Substitutions in a nanobody designed against a DUF4911 domain-containing protein

The target is a DUF4911 domain-containing protein from Desulfobulbaceae.

Target sequence: MTNHALVEWYLCIRPEKISWLRFILEGYDGLALLSTVSAPTGLVRMQTLECRFMETMRLLEALAGDLSPYRREA

Starting nanobody, numbered sequentially along the chain: EVQLQASGGGFVQPGGSLRLSCAASGAIGSPITRGWFRQAPGKEREFVSAILSGSLDIHYYADSVKGRFTISRDNSKNTVYLQMNSLRAEDTATYYCAWVRFAGPKIIADYWGQGTQVTVSS

A model of the two together, with the target as the first chain:
């Protein structure tokens, strides 16, 4: 079933929040897998089941204030 | 309706760089959701890269451009950029900017504007 396939995508977050986000995702029963692509730049790879993709997106939106590097450039 | 203007194409030698711009006119109240697609002569249009912005920026890249192309945005100008480095002949195509959204886990284009030609030739 295609709904059990993994979707792969990328997220750029504050580098110091990488381990925090990984810990949160682990607490959500493995909702998403996080792999660090570049620790200094905060680039991470996300892998989520297709059927849980929207749930993962809602969680990330709820955490965006803590994760986003975009606001740092003000 | 909202119009998308792609620009920045041109002729460049292999290994060179170009920056494409995708400007939108219209309301700015929505998150910036833009993508780039390209079509080489005799080939199907293919996904290149997308930025889906809301409270957090999410970036997608086709495998063929990862590490060479970078997508970014400028909210003050309602503009999305595609920085293309280490260009190769196979990057030669018409590049289209589009409004994009998630359709489940896939990124699809809802609307797009005129393309801009990128030619990489020695």
């Amino acid at each position: 079933m295609t709904n059990h396939a993994l979707v792969e995508w990328y997220l750029c977050i504050r580098p110091e929040k990488i381990s925090w986000l990984r810990f949160i995702l682990e607490g959500y029963d493995g909702l998403a897998l996080l792999s660090t692509v570049s620790a200094p730049t905060g680039l991470v790879r996300m892998q989520t089941l297709e059927c849980r993709f929207m749930e993962t997106m809602r969680l990330l939106e709820a955490l965006a204030g803590d994760l986003s590097p975009y606001r740092r450039e003000a | 309706e909202v119009q998308l203007q792609a620009s920045g194409g041109g002729f460049v030698q292999p290994g060179g760089s170009l920056r494409l711009s995708c400007a939108a006119s219209g309301a700015i109240g929505s998150p910036i959701t833009r993508g780039w697609f390209r079509q080489a002569p005799g080939k199907e249009r293919e996904f290149v890269s997308a930025i889906l912005s809301g409270s957090l920026d999410i970036h997608y890249y086709a495998d063929s451009v990862k590490g060479r192309f970078t997508i970014s945005r400028d909210n003050s100008k309602n503009t999305v950029y595609l920085q293309m480095n280490s260009l190769r002949a196979e990057d030669t195509a018409t590049y289209y900017c589009a409004w994009v959204r998630f359709a489940g886990p896939k990124i699809i284009a809802d609307y797009w504007g005129q393309g801009t030609q990128v030619t990489v030739s020695s």

All structures and changes in binding described here come from prediction, not from measurement.

1. After Ser55→Val + Leu56→Asp + Asp57→Phe in CDR2, the binder is predicted to bind more loosely than the starting nanobody, which serves as the baseline. Neither sequence can be placed reliably on the target, so no contact accounts for the loss.

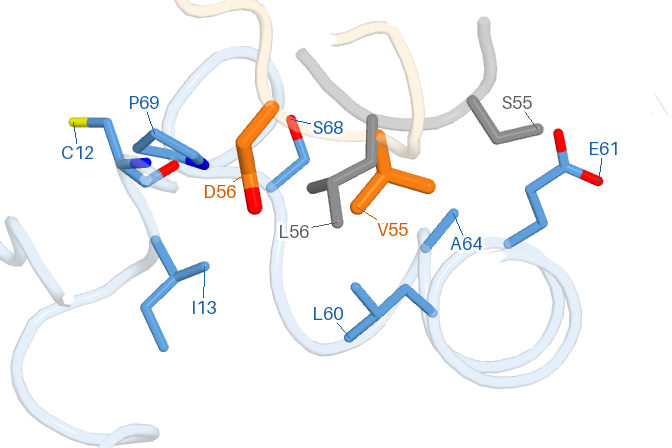
Leu56→Asp and Ser55→Val with target residues including Cys12, Leu60 and Ala64, showing old side chains in gray, new ones in orange and the target in blue. The close-ups each come from a single predicted structure, whose polar contacts are dashed; the discussion ignores those that don't recur across predictions.

2. With Leu56→Ala, predicted binding weakens. The binding mode remains unresolved, but this lone substitution suggests that the larger hydrophobic side chain is useful at this CDR2 position.

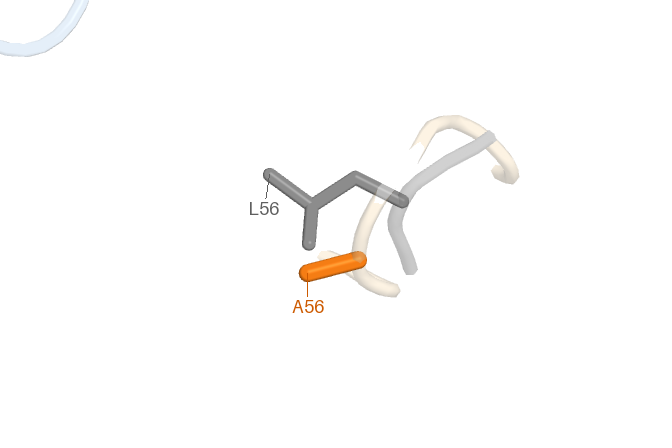
Leu56→Ala, with the old binder laid onto the new pose and no target residue close enough to draw.

3. If we introduce Ser55→Asn + Phe102→Met, we can expect roughly steady binding. The CDR2 site stays polar and the CDR3 site hydrophobic, no dependable interface emerges, and the baseline stands.

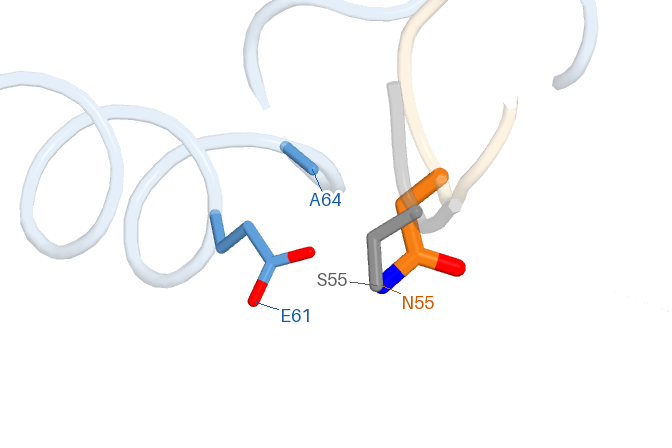
Ser55→Asn with target Glu61 and Ala64.

4. Incorporating Ile58→Met + Pro105→Ser is predicted to reduce affinity. Both substitutions introduce more flexible residues, in CDR2 and CDR3 respectively, but without a settled complex the cause is unknown.

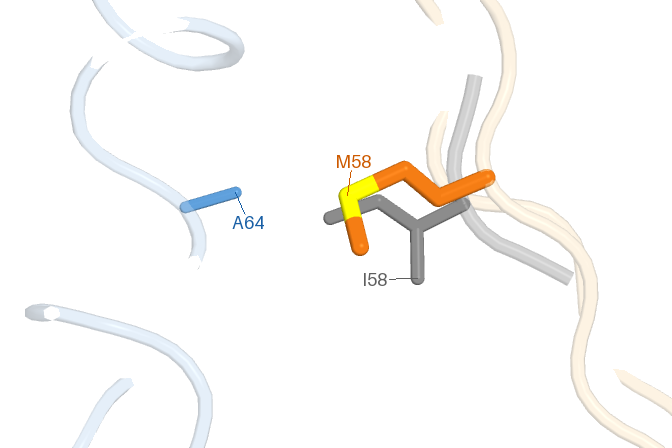
Ile58→Met with target Ala64, the old binder laid onto the new pose.

5. In comparison to the baseline, the binder carrying Ser55→Pro + Leu56→Gln shows a predicted loss of affinity. Its placement is again uncertain. Every design that replaces Leu56 has so far fared worse, although here the proline could also be responsible.

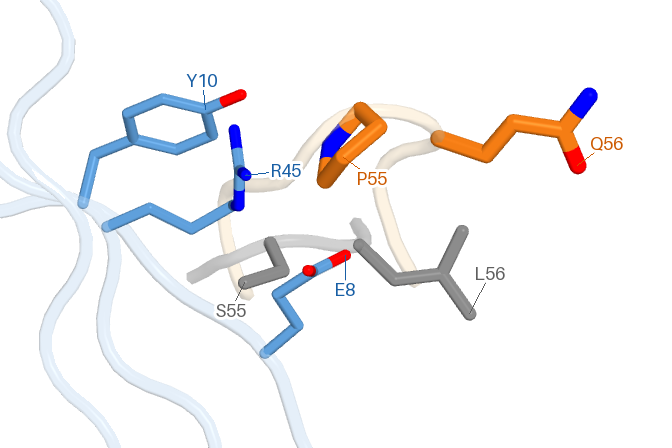
Leu56→Gln and Ser55→Pro with target Glu8, Tyr10 and Arg45, the old binder laid onto the new pose.

6. After Phe102→Pro + Pro105→Leu, the binder is expected to bind more loosely. Removing an aromatic ring and relocating a proline may reshape CDR3, but there are no trustworthy contacts to confirm this.

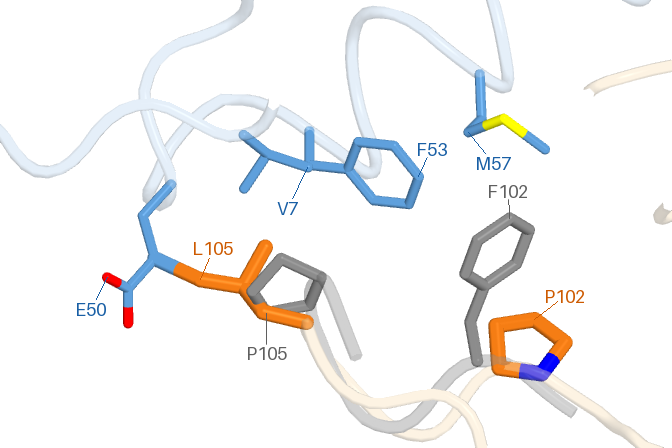
Pro105→Leu and Phe102→Pro with target Val7, Glu50, Phe53 and Met57.

7. With Phe102→Trp, predicted binding holds about steady. The larger ring seems tolerated but does not establish a definite binding mode, and the starting sequence remains the baseline.

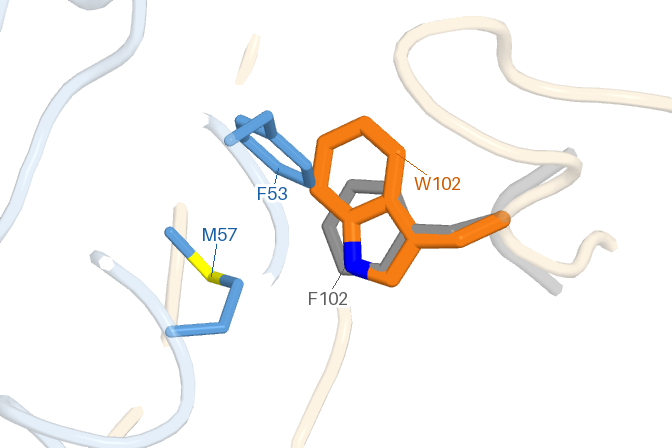
Phe102→Trp with target Phe53 and Met57.

8. If we introduce Ser55→Arg + His59→Phe, we can expect much tighter binding. A well-defined interface now appears. The binder's Arg55 rests against target Ala64 in a helix, and its backbone hydrogen bonds to target Ser68. The binder's Phe59 forms a main-chain hydrogen bond with Tyr10 of a target strand and also lies against that residue. CDR2 thus appears anchored to both helix and strand, though neither substitution can be credited separately. This design becomes the baseline.

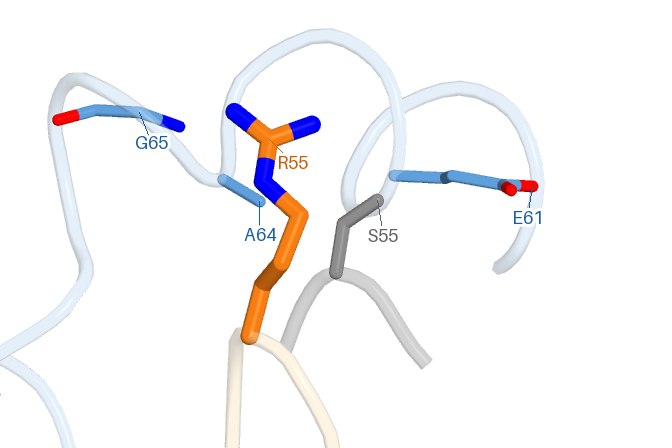
Ser55→Arg with target Glu61, Ala64 and Gly65.

9. Incorporating Arg34→Ile + Phe102→Trp + Gly104→Phe is predicted to boost affinity. In CDR3, Gly104 only grazed the target's helical Phe53 and Met54, whereas Phe104 settles against target Val7, Glu50 and Phe53. Trp102 keeps the contact with target Phe53 but gives up Met57, and position 34 in CDR1 has no persistent contact before or after. The binder's Pro105 leaves target Glu50 and Phe53, and its Arg73 loses a hydrogen bond to target Tyr70. Covering a largely hydrophobic patch plausibly outweighs these losses, and all three substitutions enter the baseline.

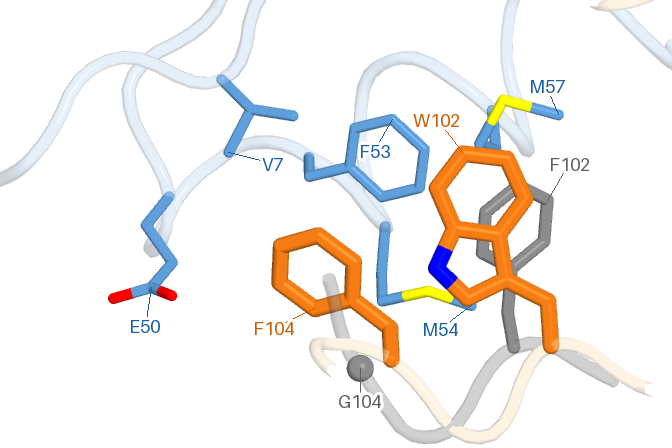
Gly104→Phe and Phe102→Trp with target Val7, Glu50, Phe53, Met54 and Met57.

10. In comparison to the baseline, the binder carrying Ser53→Asp shows a predicted loss of affinity. Neither side chain at this CDR2 position engages the target consistently. The binder's Leu56 loses target Leu60, while its Tyr60 gains target Val7. An unpartnered negative charge, in a loop that already carries Asp57, may disturb CDR2.

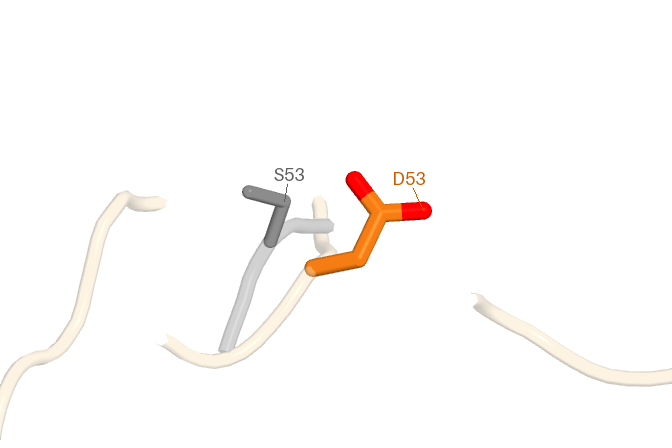
Ser53→Asp, with no target residue close enough to draw.

11. After Ser53→Asp + Asp57→Ile, the binder is predicted to bind more tightly. Ile57 preserves the main-chain hydrogen bond that Asp57 made with target Cys12 and adds side-chain packing against Cys12 and the loop residues Pro69 and Tyr70. The binder's Asp53 now touches target Tyr70 and hydrogen bonds to it. Since Asp53 alone was unfavorable, Ile57 makes the difference, probably by suiting this nonpolar surface and removing a competing charge. Both substitutions are carried forward.

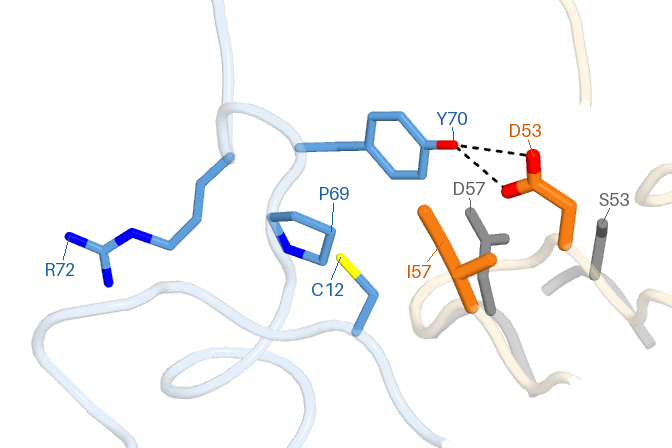
Asp57→Ile and Ser53→Asp with target Cys12, Pro69, Tyr70 and Arg72.

12. With Asp53→Asn + Phe59→Val, predicted binding weakens. Asn53 loses hold of target Tyr70, which hydrogen bonds to the binder's Arg73 instead. Val59 retains the main-chain bond to target Tyr10, but no longer covers Tyr10 and Leu43 as the phenyl ring did. Either loss could matter, and the baseline is kept.

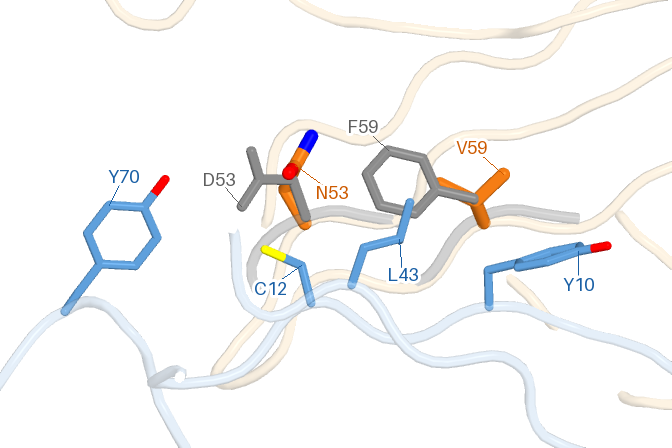
Phe59→Val and Asp53→Asn with target Tyr10, Cys12, Leu43 and Tyr70.

13. If we introduce Ile58→Pro, we can expect much looser binding. Ile58 sits against target Trp9 and Met57, while proline touches Trp9 and Leu11. The damage spreads along CDR2: Ile57 loses its main-chain bond to target Cys12, and Asp53 detaches from target Tyr70. Proline's constrained backbone probably distorts the segment that pairs with the target strand.

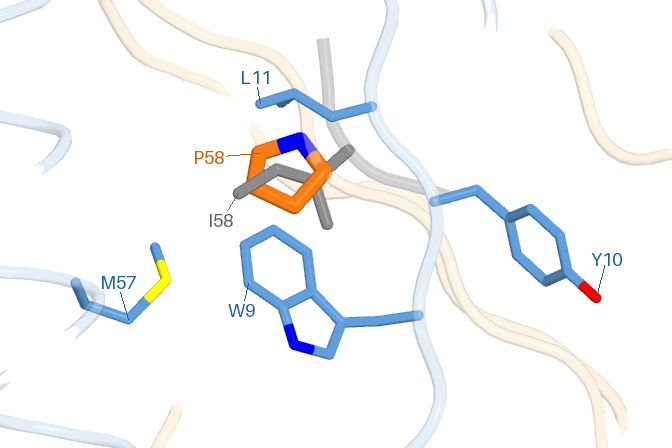
Ile58→Pro with target Trp9, Tyr10, Leu11 and Met57.

14. Incorporating Phe59→His + Phe104→Gly is predicted to reduce affinity. His59 keeps the main-chain bond to target Tyr10 but loses the packing against Tyr10 and Leu43. Phe104 covers target Val7, Glu50, Phe53 and Met54 in the baseline, and glycine merely brushes the last two. The binder's Pro105 returns to target Glu50, apparently too little to compensate.

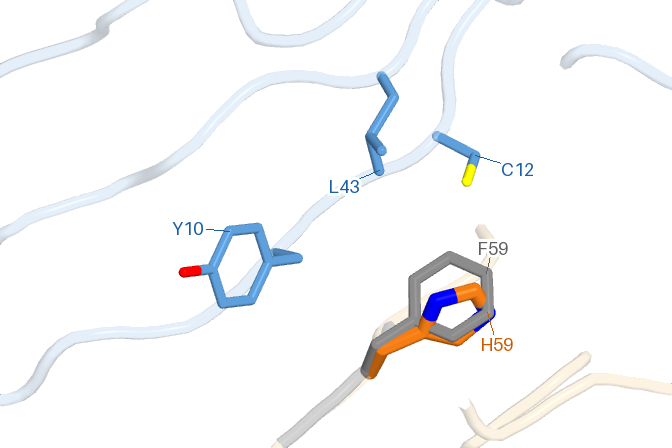
Phe59→His with target Tyr10, Cys12 and Leu43.

15. In comparison to the baseline, the binder carrying Ile57→Val + Phe104→Pro shows a large predicted loss of affinity. Val57 still bonds to the backbone of target Cys12, but its shorter side chain reaches only Tyr70, and the binder's Asp53 stops packing against that tyrosine. Pro104 retains target Phe53 and Met54 but loses Val7 and Glu50, the latter passing to the binder's Pro105. Thinner packing in both loops is the probable cause.

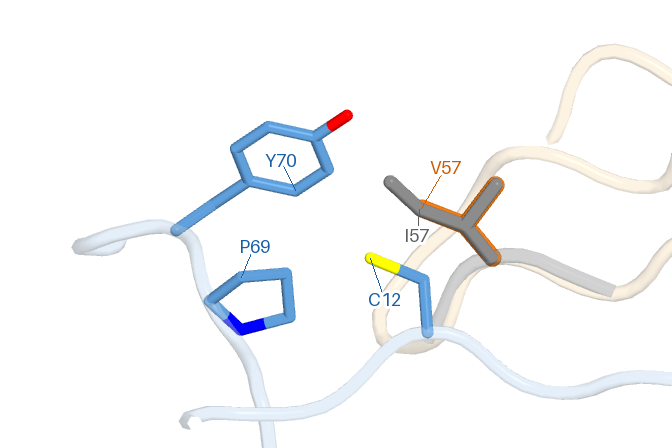
Ile57→Val with target Cys12, Pro69 and Tyr70.

16. After Phe59→His + Ala103→Asp, the binder is expected to bind about as before, and the baseline stands. His59 again keeps only the main-chain bond to target Tyr10, and position 103 in CDR3 has no lasting contact in either form. The binder's Arg55 trades its bond to target Ser68 for one to the backbone of Glu61, while Leu56 exchanges target Leu67 for Glu61. Unless Asp103 or these shifts mask a loss, the packing of Phe59 appears dispensable here.

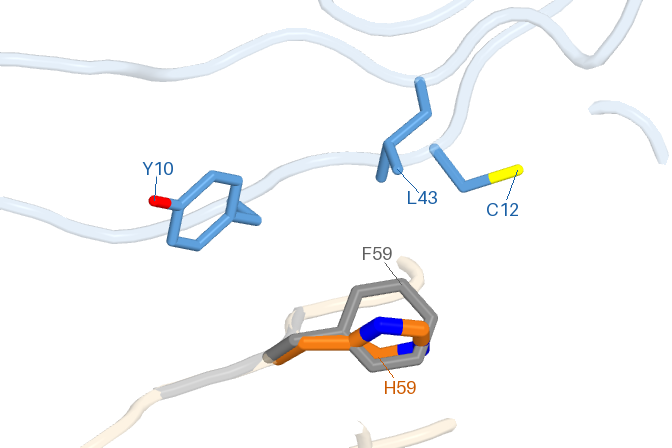
Phe59→His with target Tyr10, Cys12 and Leu43.

17. With Ile57→Val + Phe59→His + Phe104→Gly, predicted binding weakens sharply. Positions 59 and 104 lose the same contacts as in design 14, and Val57 additionally gives up packing against target Cys12 and Pro69. Because Val57 is the only difference from that design, the steeper decline suggests that isoleucine's extra carbon is important for filling this site.

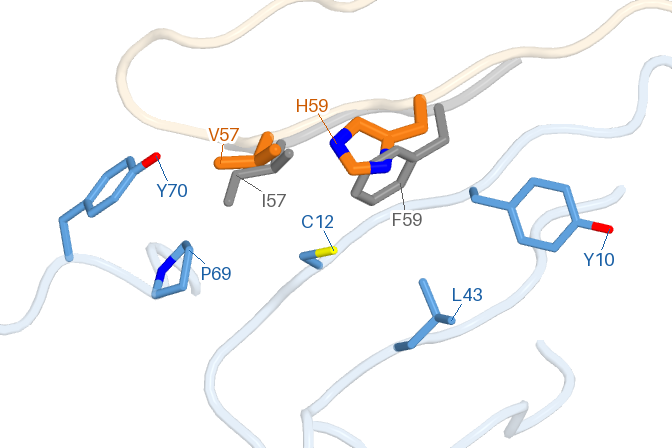
Ile57→Val and Phe59→His with target Tyr10, Cys12, Leu43, Pro69 and Tyr70.

18. If we introduce Leu52→Phe, we can expect tighter binding. Neither residue maintains contact with the target, so the contacts do not explain the gain. The ring might support the conformation of CDR2 from within the nanobody. This design becomes the baseline.

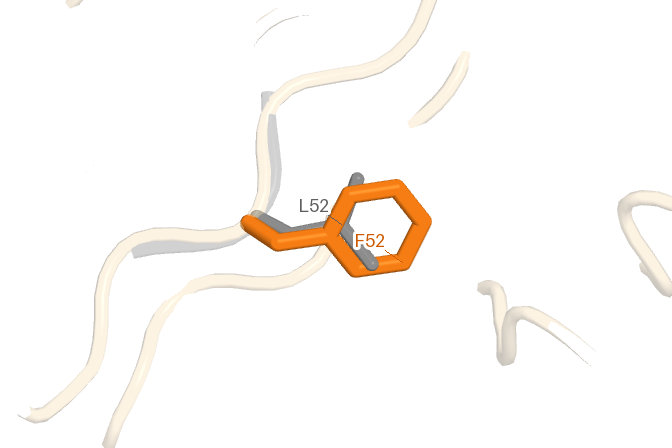
Leu52→Phe, with no target residue close enough to draw.

19. Incorporating Phe104→Gly is predicted to reduce affinity. The ring's coverage of target Val7, Glu50, Phe53 and Met54 shrinks to a glancing contact with Phe53 and Met54. Elsewhere, the binder's Tyr60 gains target Val7, its Pro105 gains Glu50, and its Lys66 forms a salt bridge with target Glu8, yet these do not make up the deficit. This lone substitution shows that Phe104 itself contributes, and it is retained.

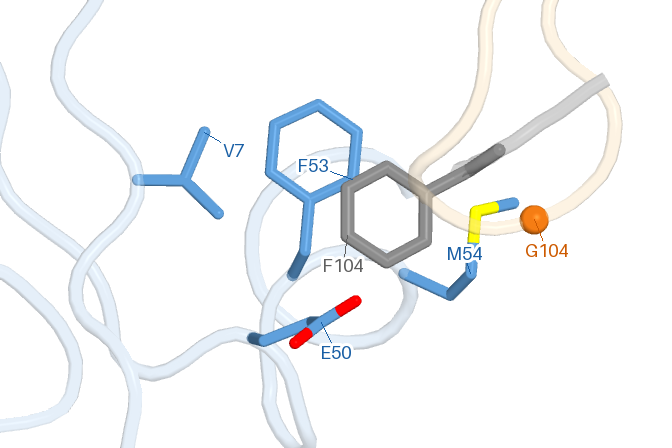
Phe104→Gly with target Val7, Glu50, Phe53 and Met54.

The best design overall is design 18, which is predicted to bind far better than the starting nanobody and has a well-defined modelled interface. It carries Arg34→Ile + Leu52→Phe + Ser53→Asp + Ser55→Arg + Asp57→Ile + His59→Phe + Phe102→Trp + Gly104→Phe.

Final sequence: EVQLQASGGGFVQPGGSLRLSCAASGAIGSPITIGWFRQAPGKEREFVSAIFDGRLIIFYYADSVKGRFTISRDNSKNTVYLQMNSLRAEDTATYYCAWVRWAFPKIIADYWGQGTQVTVSS

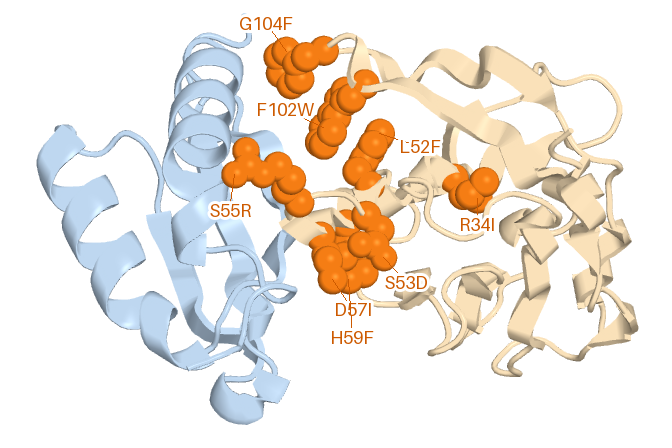
The final complex, with the target in pale blue, the binder in pale orange and side chains that differ from the start as orange spheres.

For this target, the predictions favor a binder whose CDR2 runs along the target strand, with the backbones of binder residues 57 and 59 bonded to target Cys12 and Tyr10. The side chains of this segment are best kept hydrophobic: Leu56 against target Leu11, Leu60, Ala64 and Leu67, Ile57 against Cys12, Pro69 and Tyr70, and Ile58 against Trp9 and Met57. The binder's Phe59 covers target Tyr10 and Leu43, although histidine can be tolerated there. On the polar side, the binder's Arg55 meets target Ala64 and Ser68, and its Asp53 bonds to Tyr70 when accompanied by Ile57. Framework residues Tyr60, Tyr61 and Lys66 extend the interface over target Glu8 to Tyr10.

In CDR3, the predictions favor aromatic side chains around target Phe53, with Phe104 better supported than tryptophan over phenylalanine at 102. They also favor Phe52 in CDR2, although it makes no steady contact. They disfavor proline at binder position 58, smaller side chains at 56, 57 and 104, and Asp53 while Asp57 is still present.